The target here was pyrroloquinoline quinone biosynthesis protein D (PqqD) from Sphingomonadales, a small protein whose family carries the precursor peptide of the cofactor PQQ. The sequence may be only one domain of it.

Target sequence: MTDALRKLDDTYSETAIDDEIVLMSLRSGDFFSLQGTARSIWLLIDGSRTRANIVAALAAEYGVEPGAIAPDLDAFVAELQGVGVLAGG

The site was mostly helical. Thr37, Ala38, Ile41, Leu58, Tyr62, Ala68, Ile69, Asp72, Leu73, Ala75, Phe76, Glu79, Leu80 and Val83 all lay in helices, Asp30, Phe32, Ser33 and Leu34 lay in strands, and Val64 sat in a loop. It was therefore a largely greasy surface with acidic groups among the hydrophobic ones.

The binder was a nanobody, numbered here straight along its chain rather than by an antibody scheme.

Starting design: EVQLVESGGGVVQPGGSLRLSCVASRITGFMALMAWYRQTPGNQRDWLATIILIGRTEYADSVKGRFTVSRDNAKNTVYLQMNSLRPEDTALYYCRDEARGYWGQGTLVTVSS

In the starting model, CDR1 placed Phe30 among the target's Thr37, Ile41, Leu58, Tyr62, Ile69 and Asp72. CDR2 covered the area around the target's Phe76, Glu79 and Val83, and Arg100 in CDR3 formed a salt bridge with the target's Asp72. Everything below, structures and outcomes alike, was computed rather than measured, so treat each effect as a plausible prediction that no experiment has checked.

## Trial 1: Ile52Asp/Arg56Leu

With Ile52Asp/Arg56Leu, both in CDR2, the design ranked lower than the start, which stayed the working design. Ile52 had rested against the target's Glu79 and Arg56 against its Val83. The model could not place either replacement reliably. Asp52 would have brought a negative charge towards the acidic Glu79, which may have hurt, but the two mutations came together and their effects can't be separated.

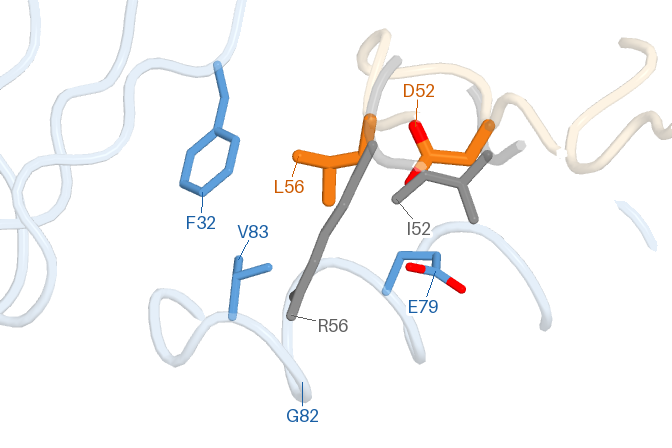
Close-up of Arg56Leu and Ile52Asp, with the old side chains in gray, the new ones in orange and the target's Phe32, Glu79, Gly82 and Val83 in blue. Throughout, dashed lines are the polar contacts of just the one model drawn; the discussion ignores those that don't recur across predictions.

## Trial 2: Met31Trp

Met31Trp, in CDR1, was expected to reduce affinity, and the working design was left as it was. Met31 had touched the target through its backbone, which hydrogen-bonded to Asp72. With Trp31 the model no longer gave a trustworthy position for this residue. Trp is much bulkier than Met, so crowding is a possible reason.

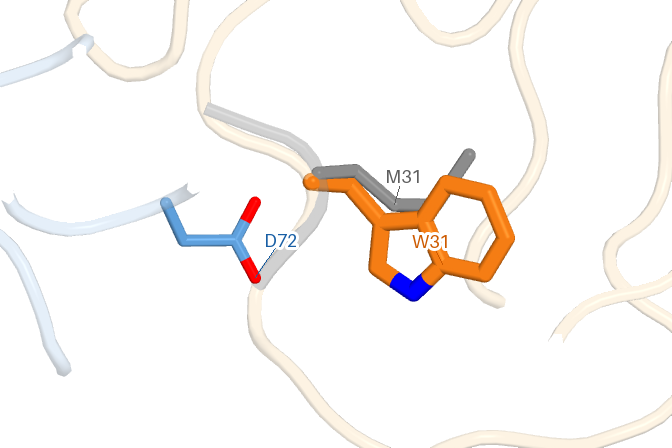
Close-up of Met31Trp beside the target's Asp72.

## Trial 3: Phe30Pro

Phe30Pro underperformed the working design in silico and was dropped. Phe30 was the most deeply engaged residue of CDR1: its ring packed against the target's Thr37, Ile41, Leu58, Tyr62, Ile69 and Asp72, while its backbone hydrogen-bonded to Asp72. Pro30 had no dependable placement. Pro is smaller and has no aromatic ring, so it probably could not fill the same greasy space.

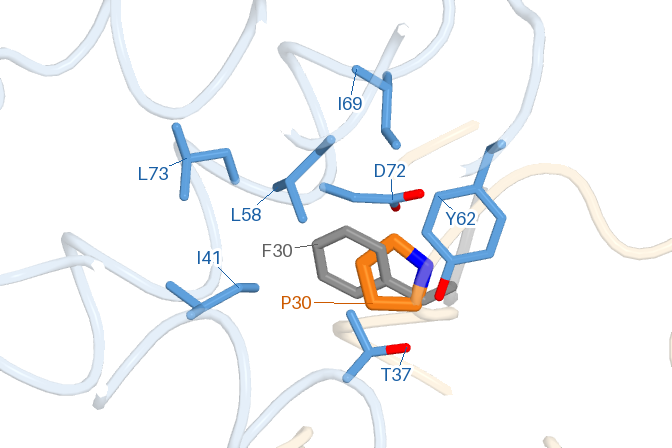
Close-up of Phe30Pro with the target's Thr37, Ile41, Leu58, Tyr62, Ile69, Asp72 and Leu73.

## Trial 4: Thr28Asp

Thr28Asp, at the edge of CDR1, ranked higher than the start and became the working design. Thr28 had packed on the target's Val64. Asp28 made only light contact with Val64, Ala68 and Ile69. Those contacts don't explain the gain, since a charged side chain beside small greasy residues is not an obvious improvement.

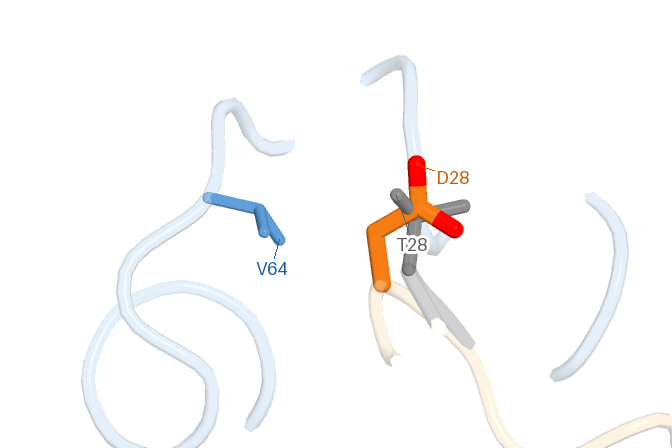
Close-up of Thr28Asp near the target's Val64.

## Trial 5: Leu33Ser/Ile52Tyr

Predicted binding was stronger with Leu33Ser/Ile52Tyr, and the pair was carried forward on top of Asp28. Leu33, in CDR1, had only grazed the target's Ala75, whereas Ser33 hydrogen-bonded to the target's Glu79. In CDR2, Tyr52 kept the contact with Glu79 that Ile52 had made.

Nearby, the backbones of Leu53 and Ile54 gained hydrogen bonds to Glu79, and Ile54 also reached Val83. In exchange, Ile27 lost its packing on the target's Tyr62, and the backbones of Met31 and Ala32 lost their hydrogen bonds to Asp72. Polar groups suit an acidic residue such as Glu79, which may account for the gain, but the model does not show which of the two mutations mattered more.

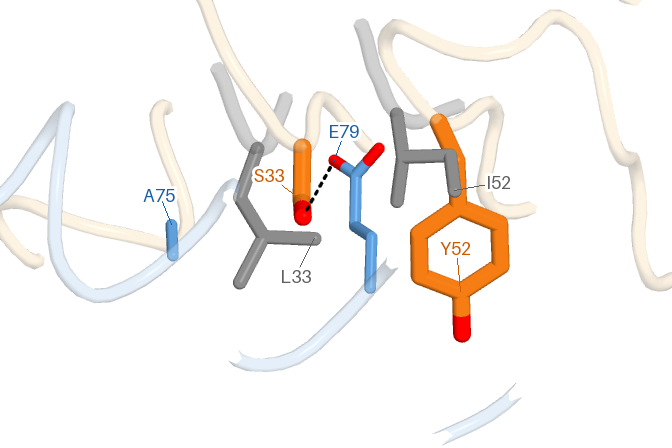
Close-up of Leu33Ser and Ile52Tyr with the target's Ala75 and Glu79.

## Trial 6: Ile54Met

Ile54Met ranked far lower than the working design, which was kept. Ile54, in CDR2, had nestled against the target's Phe32, Leu34, Phe76 and Val83, with its backbone hydrogen-bonded to Glu79. Met54 could not be positioned with confidence. Met is also hydrophobic, so lost greasiness is a poor explanation. The difference in side-chain shape may have mattered.

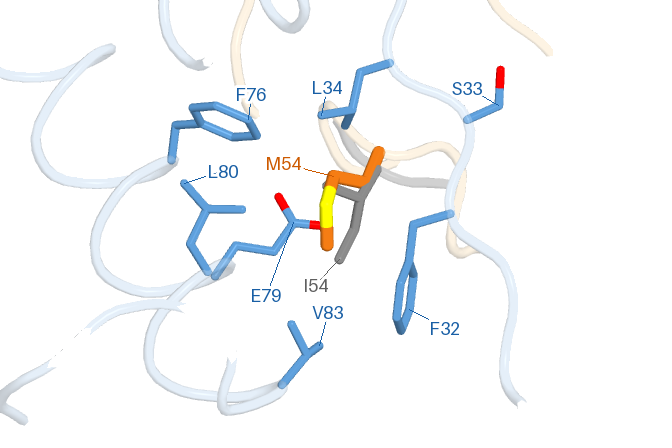
Close-up of Ile54Met with the target's Phe32, Ser33, Leu34, Phe76, Glu79, Leu80 and Val83.

## Trial 7: Ala32Tyr/Ile54Leu

For Ala32Tyr/Ile54Leu, predicted affinity decreased sharply, and neither mutation was retained. Ala32, in CDR1, had lightly touched the target's Asp72, Ala75, Phe76 and Glu79, and Ile54 had the same greasy surroundings as in the previous trial. Neither new side chain had a reliable placement. Tyr is far larger than Ala and may have been too big for its spot, but the fault could equally lie with Leu54 or with the combination.

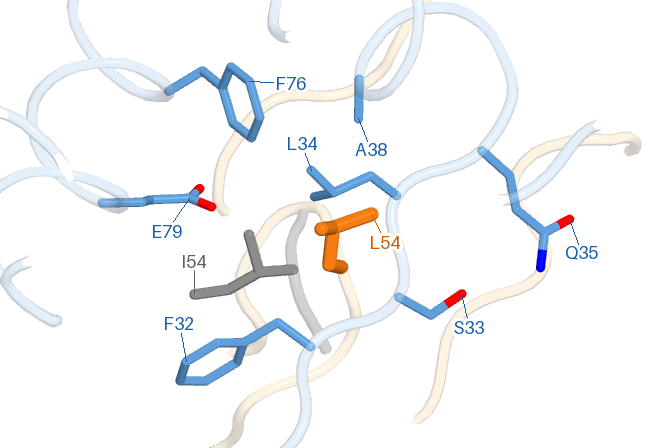
Close-up of Ile54Leu, laid onto the earlier design's modelled position, with the target's Phe32, Ser33, Leu34, Gln35, Ala38, Phe76 and Glu79.

## Trial 8: Arg100Gly

Arg100Gly, in CDR3, was expected to reduce affinity severely, so Arg100 stayed. Its side chain had made a salt bridge with the target's Asp72 and a hydrogen bond to the backbone of the target's Ala68. Gly100 has no side chain to do either, and the model found no firm position for it. Losing a positive charge opposite an acidic residue is the likely reason.

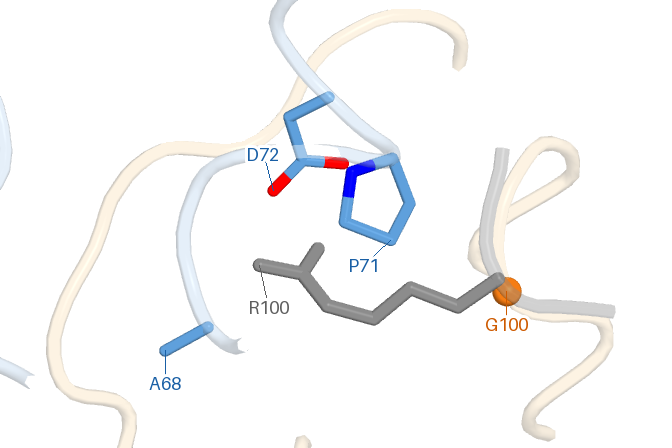
Close-up of Arg100Gly with the target's Ala68, Pro71 and Asp72.

## Trial 9: Gly29Arg/Tyr52Leu

Gly29Arg/Tyr52Leu fell far below the working design in the ranking and was not kept. On paper there were gains: Arg29 hydrogen-bonded to the backbone of the target's Ala68, where Gly29 had only brushed Tyr62, Ile69 and Asp72, and the binder's Arg56 now packed on Val83. Leu52 still leaned on Glu79, as Tyr52 had.

Against that, Phe30 lost its backbone hydrogen bond to Asp72 and Ser33 lost its hydrogen bond to Glu79. Those losses may have outweighed the new contacts, though neither mutation can be blamed alone.

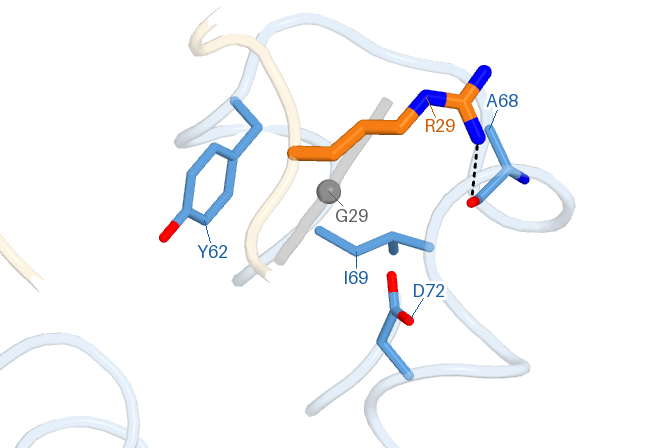
Close-up of Gly29Arg with the target's Tyr62, Ala68, Ile69 and Asp72.

## Trial 10: Asp28Ser/Ala32Val

Asp28Ser/Ala32Val came out roughly level with the working design, which therefore stayed in place with Asp28 and Ala32. Ser28 only skimmed the target's Tyr62, Val64, Ala68 and Ile69, where Asp28 had packed on Val64. Val32 turned Ala32's light touches on Asp72, Ala75, Phe76 and Glu79 into proper packing. One change may have offset the other, but this trial could not show that.

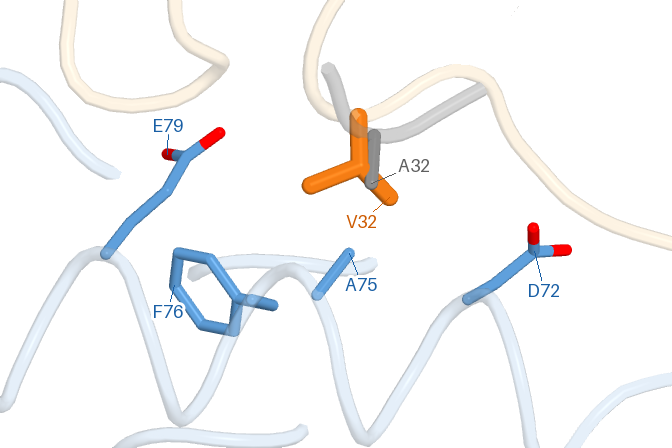
Close-up of Ala32Val with the target's Asp72, Ala75, Phe76 and Glu79.

## Trial 11: Tyr52Arg

Tyr52Arg underperformed in silico by a wide margin, and Tyr52 was kept. Tyr52 had packed on the target's Glu79, while Arg52 had no settled position. A positive charge facing an acidic residue looks sensible, yet opposite charge alone evidently did not rescue the prediction. The contacts don't say why.

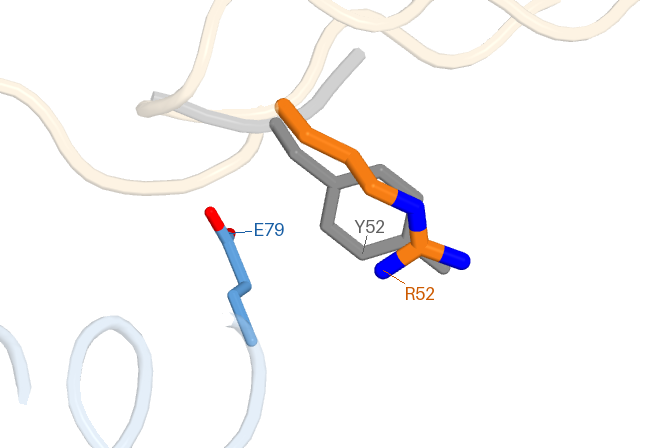
Close-up of Tyr52Arg beside the target's Glu79.

## Trial 12: Gly29Thr

Predicted binding was much weaker with Gly29Thr, so Gly29 remained. The contacts hardly changed: Gly29 had brushed the target's Tyr62, Ile69 and Asp72, and Thr29 brushed Tyr62, Ala68 and Asp72, while Ile54 gained packing on Glu79. Nothing in that list explains so large a drop. Any side chain is bulkier than Gly's, which may have disturbed the loop.

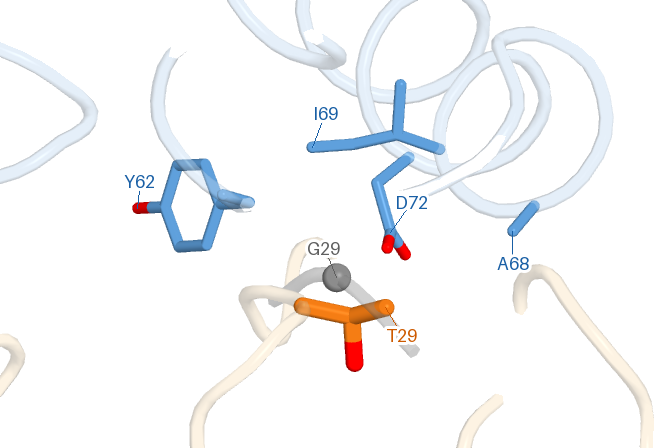
Close-up of Gly29Thr with the target's Tyr62, Ala68, Ile69 and Asp72.

## Trial 13: Phe30Leu

Phe30Leu ranked far lower, and the working design did not change. By this stage Phe30 packed on the target's Thr37, Ile41, Tyr62, Ile69 and Asp72 and kept its backbone hydrogen bond to Asp72. Leu30 held no lasting contact with the target, and the packing Ile54 gained on Glu79 did not make up for it. Leu is greasy but smaller and not aromatic, so this spot seems to need the ring's bulk as well as its hydrophobicity.

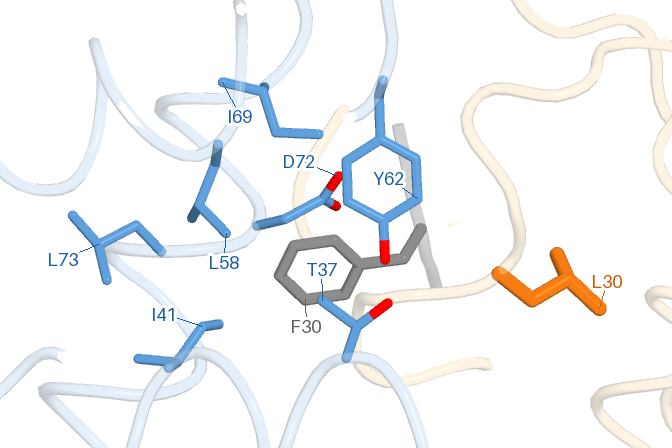
Close-up of Phe30Leu with the target's Thr37, Ile41, Leu58, Tyr62, Ile69, Asp72 and Leu73.

## Trial 14: Phe30Asn/Arg100Met

Phe30Asn/Arg100Met was expected to reduce affinity greatly, and both original residues stayed. It replaced a greasy ring with a small polar side chain, and the charged partner of the target's Asp72 with a neutral one. Neither Asn30 nor Met100 was placed with confidence. Both swaps run against the local chemistry, but their shares of the loss are unknown.

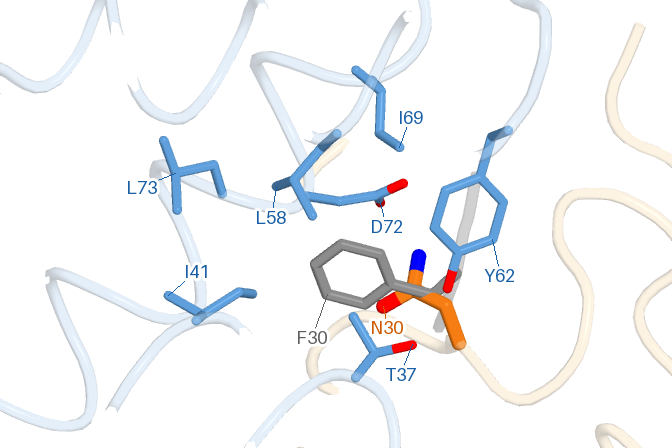
Close-up of Phe30Asn, laid onto the earlier design's modelled position, with the target's Thr37, Ile41, Leu58, Tyr62, Ile69, Asp72 and Leu73.

## Trial 15: Asp28Thr

Asp28Thr restored the starting residue at this position and ranked far below the working design, so Asp28 was kept. Both side chains packed on the target's Val64, so the contacts offer no explanation. The direction did agree with the earlier Thr28Asp trial.

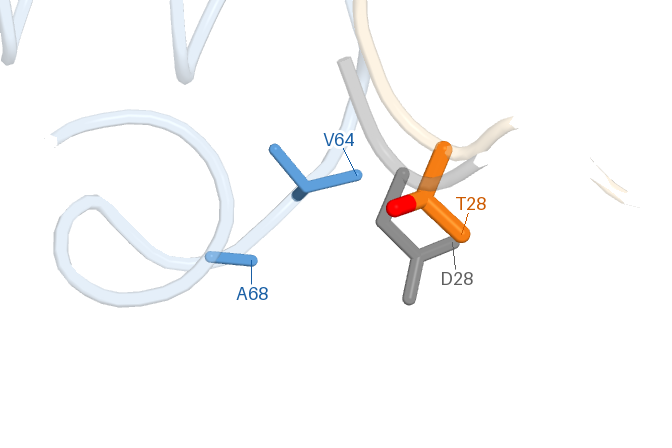
Close-up of Asp28Thr with the target's Val64 and Ala68.

## Trial 16: Asp28Leu

With Asp28Leu, predicted affinity decreased by a large amount, and Asp28 stayed again. Leu28 gave up the packing on the target's Val64 for faint contact with Ala68 and Ile69. Phe30 picked up Leu73 but lost its backbone hydrogen bond to Asp72, which may have contributed. A greasy side chain near greasy neighbors was not enough here.

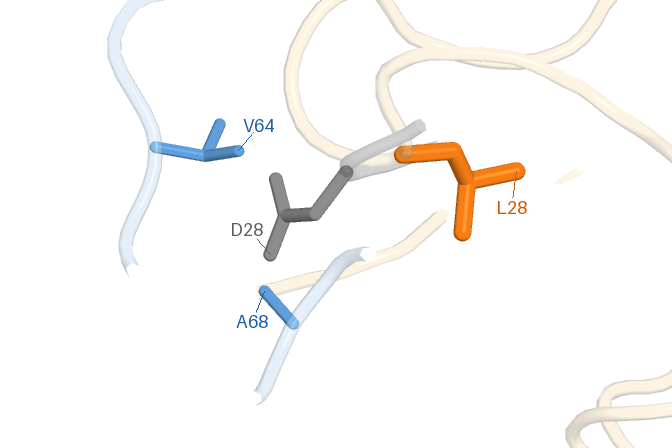
Close-up of Asp28Leu with the target's Val64 and Ala68.

## Trial 17: Asp28Arg/Arg100Tyr

Asp28Arg/Arg100Tyr was far weaker in predicted binding than the working design, which carried on unchanged. Neither new residue had a credible placement. Tyr100 could not replace Arg100's salt bridge with the target's Asp72, a probable part of the loss, while the effect of Arg28 can't be isolated.

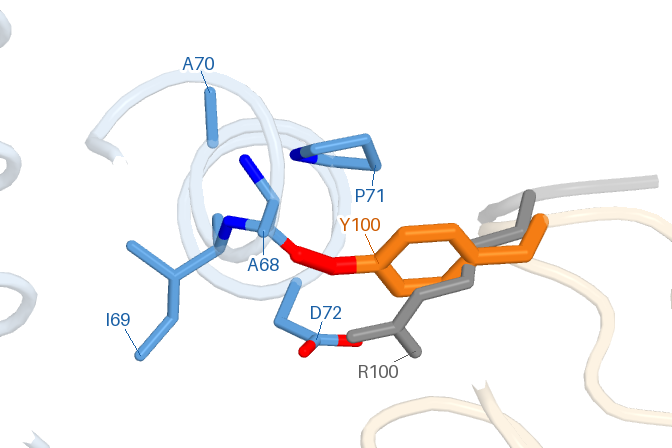
Close-up of Arg100Tyr with the target's Ala68, Ile69, Ala70, Pro71 and Asp72.

## Trial 18: Ala32Val

Ala32Val on its own outperformed the working design in silico and replaced it. Val32 packed on the target's Asp72, Ala75, Phe76 and Glu79, all of which Ala32 had only grazed, and Ile54 also gained packing on Glu79. The slightly larger hydrophobic side chain probably covered this patch better.

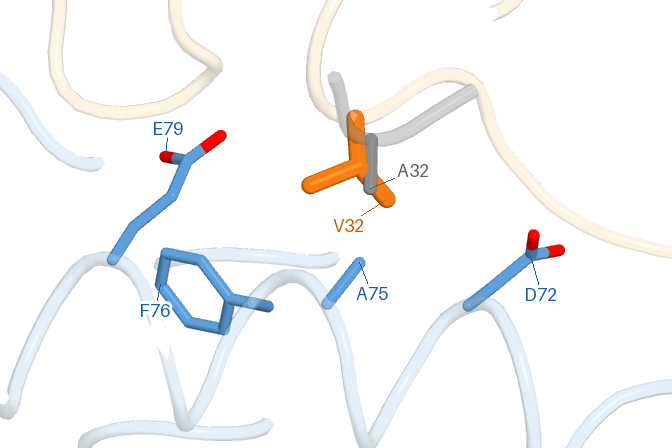
Close-up of Ala32Val with the target's Asp72, Ala75, Phe76 and Glu79.

## The best design overall

The design from this trial was the best of all, carrying Thr28Asp, Ala32Val, Leu33Ser and Ile52Tyr. It ranked far higher than the start, though confidence in its modelled interface was only moderate.

Final design: EVQLVESGGGVVQPGGSLRLSCVASRIDGFMVSMAWYRQTPGNQRDWLATIYLIGRTEYADSVKGRFTVSRDNAKNTVYLQMNSLRPEDTALYYCRDEARGYWGQGTLVTVSS

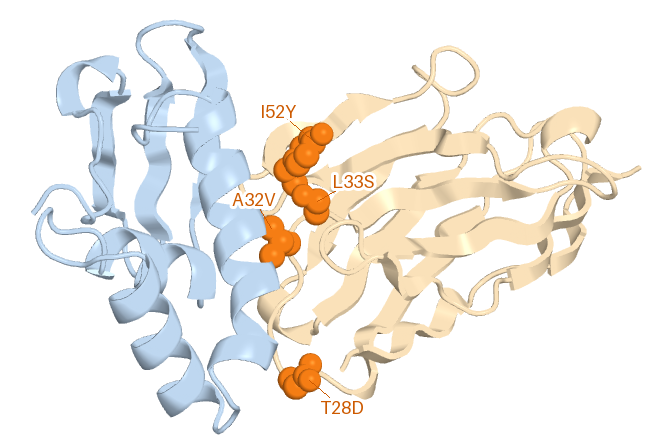
The whole final complex, with the target in pale blue, the binder in pale orange and the side chains that differ from the start shown as orange spheres.

## What this target wants from a binder

The predictions favored a large aromatic residue at binder position 30, set among the target's Thr37, Ile41, Tyr62 and Ile69. Pro and Leu both lost out there, as did Asn alongside a second mutation. They also favored Arg at position 100, facing the target's Asp72: Gly alone was far worse, and Met and Tyr failed in combinations.

Around the target's Phe76 and Glu79, Ile54 suited the greasy pocket better than Met, and probably better than Leu, which was tried only with Ala32Tyr. Val was the best residue tried at position 32, while Tyr there failed only in that same pair. Ser33 and Tyr52 arrived together, so their separate value is uncertain, although replacing Tyr52 with Arg was clearly unfavorable.

Asp28 beat Thr and Leu, for reasons the contacts don't reveal. Ser28 probably cost something too, since Val32 helped alone but not beside it. Gly29 is best left alone, and Trp at position 31 is best avoided. In short, the predictions favor keeping the aromatic anchor and the Arg–Asp72 salt bridge, fitting modest greasy side chains around Phe76, and not counting on opposite charge alone at Glu79.